# Fitting a nanobody to a DUF4476 protein

The target is a DUF4476 domain-containing protein from Flavobacteriaceae. Its binding site is mostly helical, with acidic residues and tyrosines alongside a more hydrophobic patch. The binder is a 115-residue nanobody. All structures and binding changes here are computed predictions, not measurements.

Target sequence: MKLTNDQFEASAYIFEKANGNKKTEYEEELIAESGLAELKPNELKIQIINGLNSGLYSDSNERISAYWTLSKIHDTNLIHDFRKWLKTEFENQEPLAVYQLMIALGNLEEPIFNKNRTGSAFNETELNLRDAENYLKSL

Starting nanobody: QLQLVESGGGLVQAGGSMRLSCAASRNIIRYVVGWHRQAPGKQRELVAKIYDESTDYADSVKGRFTISRDNTKNTVYLQMNSLKVEDTAVYYCAAGLEDMPLAYWGQGTQVTVSS

Folding the sequences together gives this model.
């Protein structure tokens, strides 16, 4: 089943909590209300990955939320998945999804942005696409 | 699910003023709320955003546009002064936890600036 925005948010908190981050009362309430609290973090990760890979999230806003949520795991094993999705989003001319995947890879210490950039979603689209393409070519 | 409805767009002469409203279906104080615009044939661009008391603006609108909010009405405003023809676009309201993730988008309101 597709995750809603509230469920993606709750998933991010579940992943952060699994990494030892304390959650506020609000964040714990959102986890409890999400219906996801009974899932092990690894099961939730796999469900999100499978949803992305099966085309469950046809709206780019949904895929952006999924990429963001998965990035909270801080799992270098996801680098290969992020690269695959980056190539697809780039080829499909989805610059906002490309940007989110650049952030996800950057959080895993990948050299995705030119060293003099921190990136921006909207007002640097051409620079984001250039840097994403250069990164993909370097693989 | 959070719904955002823009209003206040229309036709205005260059040099004029216009105020856009973004009404939310529930409390949005925890969100970064932004106004974005898309002119024909161009990429959507961030115009202004507000989180708590913090605001930020695109260089092209600094000094002319002001973003504000009324938390009692769950509404965010964009006051647009000294309008230029190049401000012509569809203006969208968006709310999210960061720039893009978990974003809710309105349907947009057309602003047309004639000379």

Numbering runs sequentially along each chain rather than by an antibody scheme, and residues are the binder's unless marked as the target's. Each round edits the parent, the best design so far, and is compared with it.

## CDR1 and CDR3 against the target helices

Round 1. Is the predicted effect on affinity of E to K at position 98, with M to F at position 100, positive, negative or null?

Result: About null, so the parent stays. In CDR3, E98 hydrogen-bonds to target W68 and forms a salt bridge with target K72, whereas K98 finds no lasting partner. Position 100 keeps target I64 but trades target L96, A121 and F122 for S65 and W68. A loss and a gain may be cancelling.

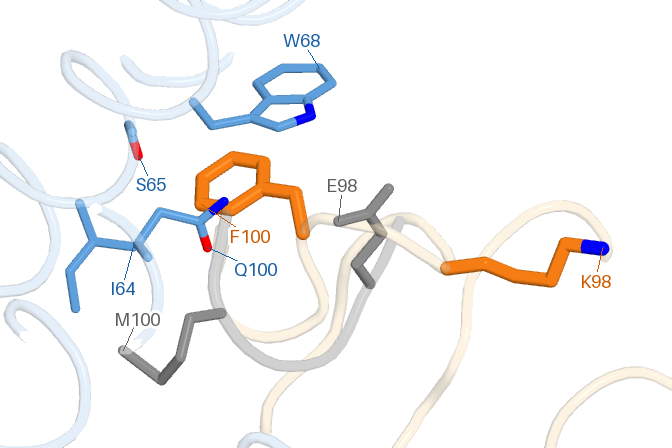
E to K at position 98 and M to F at position 100, with the old binder laid onto the new pose, old side chains gray, new ones orange, and target I64, S65, W68 and Q100 blue. In every panel, a dashed line is a polar contact in that particular model; the text goes by what most predictions agree on, which may be fewer bonds.

Round 2. Is modelled binding enhanced by R to L at position 30?

Result: No, it is diminished. In CDR1, leucine still rests against target Y26 but gives up arginine's hydrogen bond to it and the salt bridge with target E9. New hydrogen bonds from Q1 and R26 apparently cannot compensate.

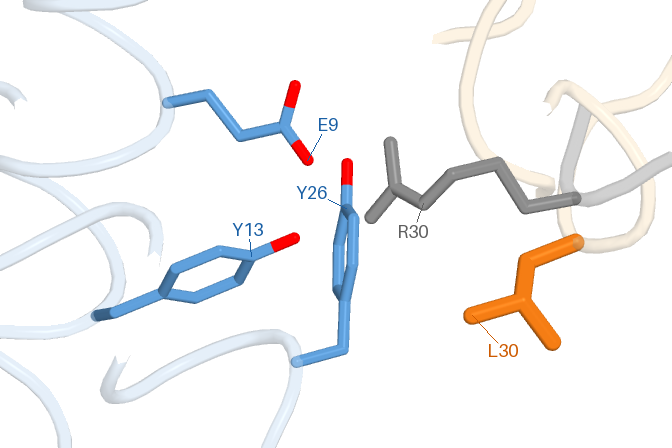
R to L at position 30, with target E9, Y13 and Y26.

Round 3. Is M to F at position 100, on its own, predicted to strengthen binding?

Result: Yes, it strengthens binding, and this becomes the parent. F100 again lies against target I64, S65 and W68, where a flat ring plausibly fits better than flexible methionine. Elsewhere, Q1 and R26 gain hydrogen bonds to target D6 and Y26, respectively. Comparison with round 1 suggests that K98 offsets the benefit in that setting.

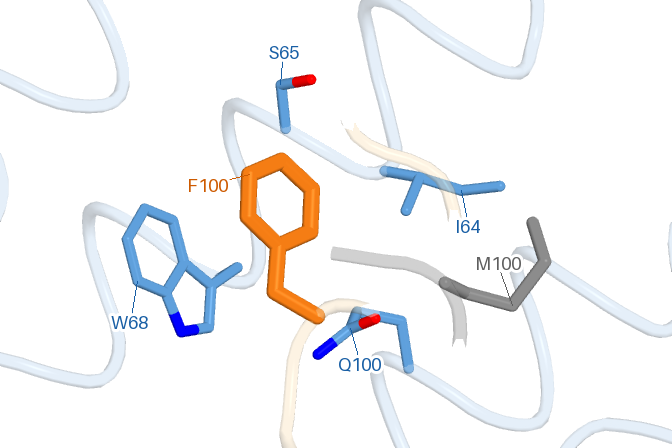
M to F at position 100, the old binder laid onto the new pose, with target I64, S65, W68 and Q100.

Round 4. Would R to Q at position 26, with R to Y at position 30, be expected to disrupt binding?

Result: Yes, severely. In the parent, R26 pairs with target D6 and R30 with target E27, and each hydrogen-bonds to a target tyrosine. The variant cannot be placed reliably on the target. Removing two positive charges from an acidic neighborhood is a likely cause, though their shares cannot be separated.

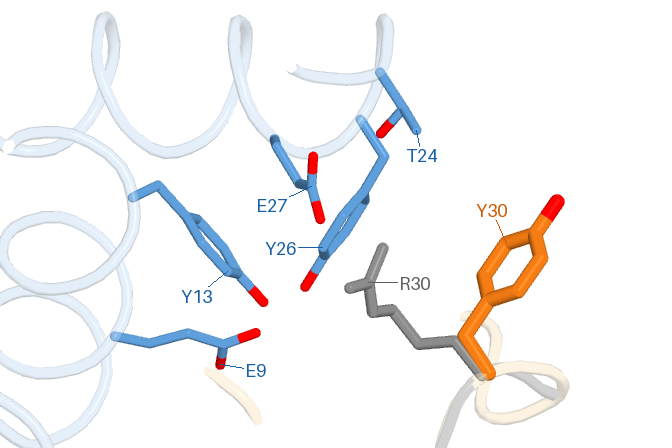
R to Y at position 30, the variant laid onto the parent's pose, with target E9, Y13, Y26 and E27.

Round 5. Is the variant with L to I at position 97 and P to Y at position 101 predicted to be the better binder?

Result: No, predicted worse. I97 keeps target W68 and adds target E9. Where proline only grazes the surface, Y101 hydrogen-bonds to target S65 and leans on target W68. However, D99 loses its bonds to target W68 and K72, and R26 its bond to target Y26, which may outweigh the additions.

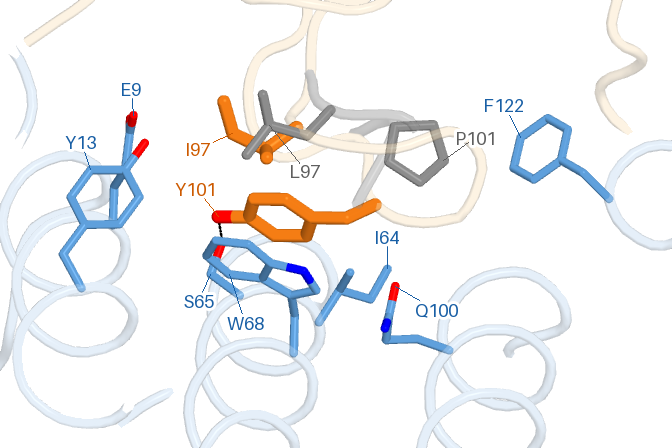
L to I at position 97 and P to Y at position 101, with target E9, S65, W68 and Q100.

Round 6. Is the computed effect on affinity of Y to V at position 31, with F to H at position 100, positive, negative or null?

Result: Strongly negative. V31 lacks tyrosine's hydrogen bonds to target E9 and Y26. The more polar H100 stays on target W68 and hydrogen-bonds to target S65 but leaves target I64, and the nanobody shifts. Either edit could be responsible.

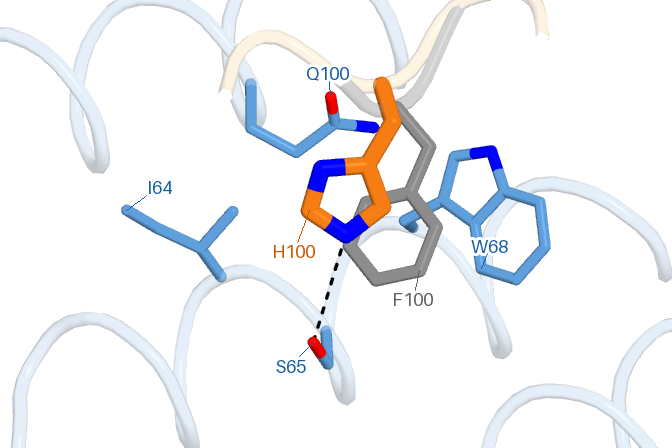
F to H at position 100, with target I64, S65, W68 and Q100.

## CDR1 and the acidic patch

Round 7. Is predicted binding enhanced by R to G at position 30?

Result: No, it is greatly diminished. R30 hydrogen-bonds to target Y13, lies against target Y26 and pairs with target E27. Glycine has no side chain to do this and may loosen the loop. No trustworthy pose emerges.

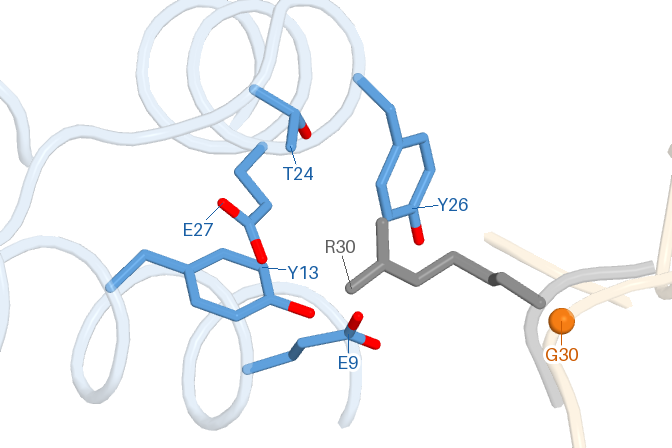
R to G at position 30, with target Y13, Y26 and E27.

Round 8. Does R to S at position 30 strengthen binding in the model?

Result: No, binding gets much weaker. Serine holds none of arginine's contacts, and D99 loses its backbone hydrogen bond to target Q100. With the leucine and glycine results, this suggests that the position needs reach and positive charge.

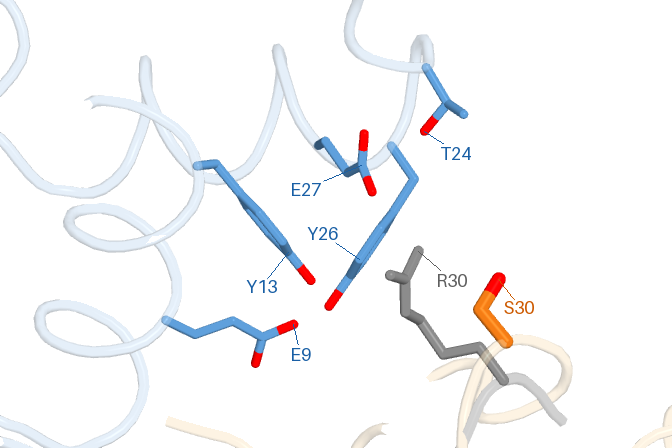
R to S at position 30, with target Y13, Y26 and E27.

Round 9. Would Y to F at position 31 disrupt predicted binding?

Result: Yes, badly, and the pose becomes uncertain. Y31 touches target E9 and hydrogen-bonds to target E9 and Y26. Phenylalanine lacks only the hydroxyl, so those bonds probably account for much of tyrosine's value.

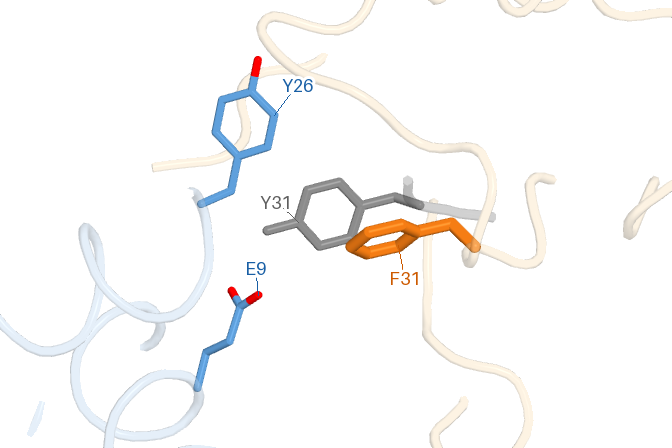
Y to F at position 31, with target E9 and Y26.

## CDR3 and the hydrophobic patch

Round 10. Is the variant with L to M at position 102 predicted to be the better binder?

Result: No, predicted far worse. L102 nestles against target L96 and F122, while methionine settles nowhere, and F100 loses target I64 and S65. Branched leucine may help seat this whole stretch of loop.

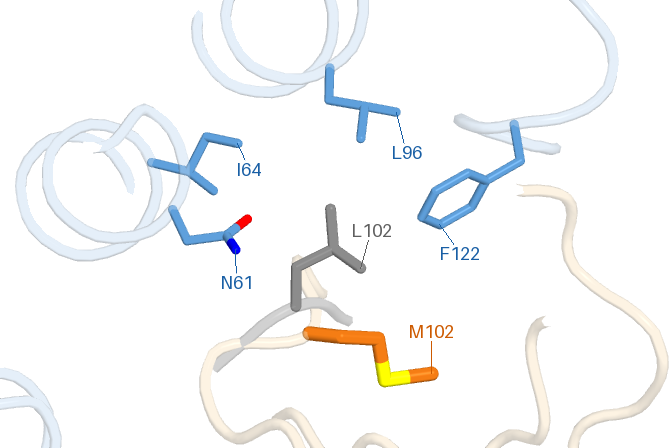
L to M at position 102, with target N61, I64, L96 and F122.

Round 11. Is the modelled effect on affinity of D to E at position 99 positive, negative or null?

Result: Negative. D99 forms a salt bridge with target K72 and hydrogen-bonds to target W68 and, through its backbone, target Q100. E99 merely brushes target W68 and K72. The charge is unchanged, so the extra carbon probably spoils the geometry.

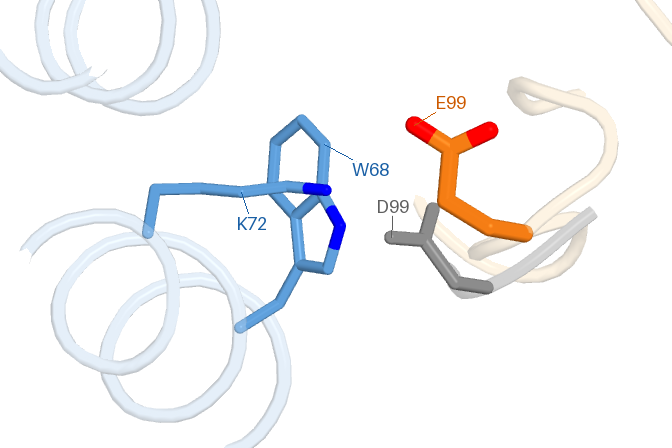
D to E at position 99, with target W68 and K72.

Round 12. Is computed binding enhanced by P to V at position 101?

Result: Yes, it is enhanced, and the edit joins the parent. Proline hardly reaches the target, whereas valine fits against target L96, Y99 and Q100. It also makes a backbone hydrogen bond to target Q100, perhaps helped by the amide hydrogen that proline lacks. The pose shifts, bringing R26 to target E9 and N27 to target Y26.

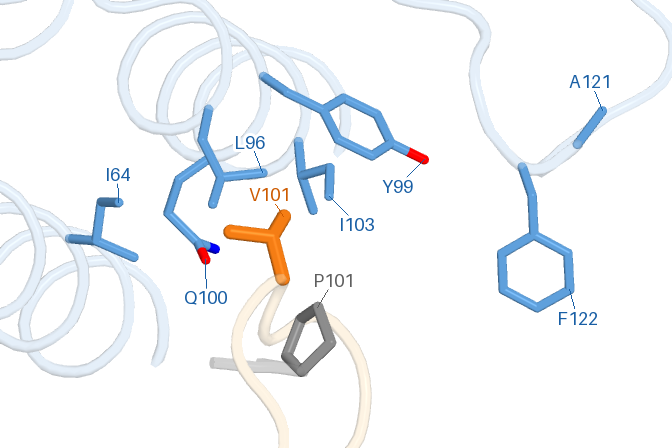
P to V at position 101, with target I64, L96, Y99 and Q100.

## Across the two loops

Round 13. Is I to G at position 29 expected to strengthen binding?

Result: No, binding gets much weaker. I29 only skims target T24 and glycine makes no stable contact, so direct contacts do not explain the size of the drop. Neighboring N27 and R30 change their contacts, suggesting that isoleucine supports the shape of CDR1.

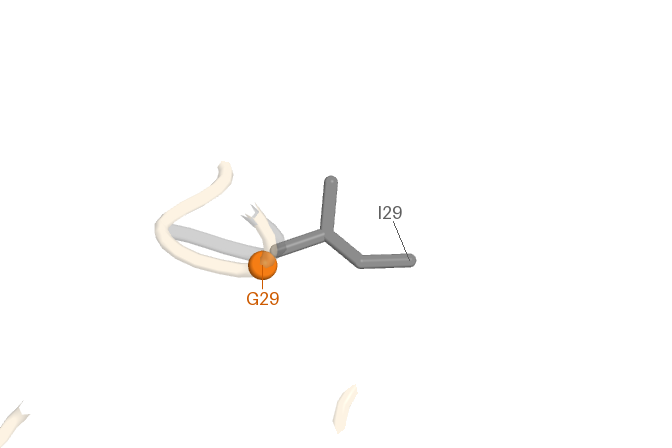
I to G at position 29, the old binder laid onto the new pose, with no target residue close enough to draw.

Round 14. Would G to R at position 96, with E to K at position 98, disrupt modelled binding?

Result: No, the pair enhances it, and both edits pass into the parent. R96 reaches target F122, where glycine has no regular contact. K98 keeps the backbone hydrogen bond to target W68, D99 gains a salt bridge with target K72, and V101 adds target I64. Unlike in round 1, E98 has no salt bridge to lose, which may make lysine acceptable. Neither edit can be credited alone.

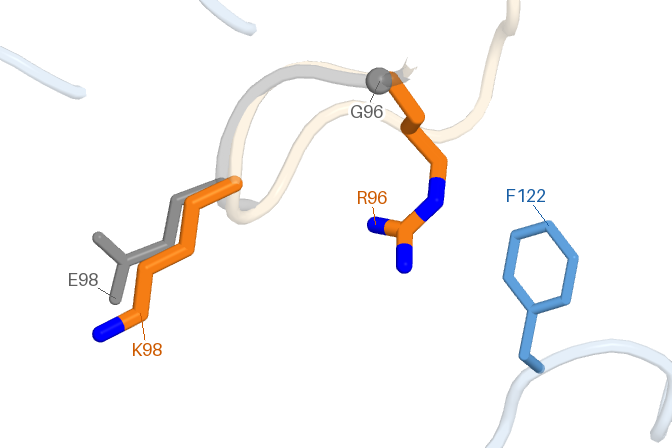
G to R at position 96 and E to K at position 98, with target F122.

Round 15. Is the variant with Y to D at position 31 and V to A at position 101 predicted to be the better binder?

Result: No, predicted worse. D31 loses tyrosine's hold on target E9 and may be repelled by that acid. The smaller A101 retains most of valine's contacts but misses target I64. Both losses could contribute.

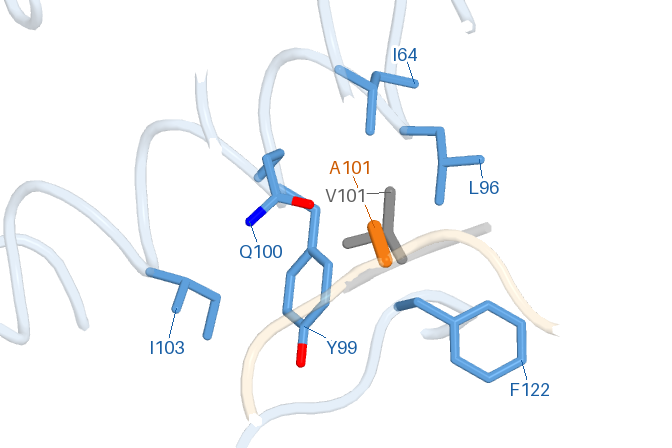
V to A at position 101, with target I64, L96, Y99 and Q100.

## The whole interface

The best design comes from round 14 and is predicted to bind far better than the start. It carries G to R at position 96, E to K at position 98, M to F at position 100 and P to V at position 101.

Final nanobody: QLQLVESGGGLVQAGGSMRLSCAASRNIIRYVVGWHRQAPGKQRELVAKIYDESTDYADSVKGRFTISRDNTKNTVYLQMNSLKVEDTAVYYCAARLKDFVLAYWGQGTQVTVSS

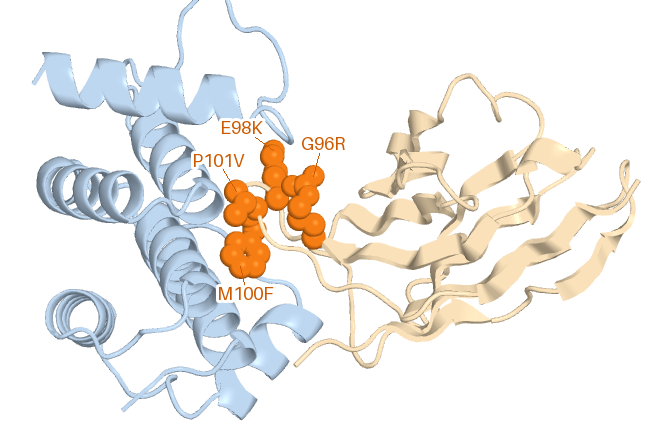
The final complex, target pale blue and binder pale orange, with side chains that differ from the start as orange spheres.

In CDR1, the predictions favor long, positive side chains facing the target's acids: R26 against target D6 and E9, and R30 against target E16 and E27. They also favor tyrosine at position 31, hydrogen-bonded to target E9, and isoleucine at position 29, probably as loop support.

In CDR3, they favor a short acid at position 99 for target K72, followed by three hydrophobic residues: aromatic F100 against target I64 and W68, compact V101 against target L96, Y99 and Q100, and branched L102 beside target N61 and I64. R96 and K98 are supported only as a pair.

The predictions argue against removing CDR1's positive charge, placing glycine at position 29 or 30, and assuming that similar residues are interchangeable. Phenylalanine at 31, glutamate at 99 and methionine at 102 all look conservative, yet each weakens modelled binding.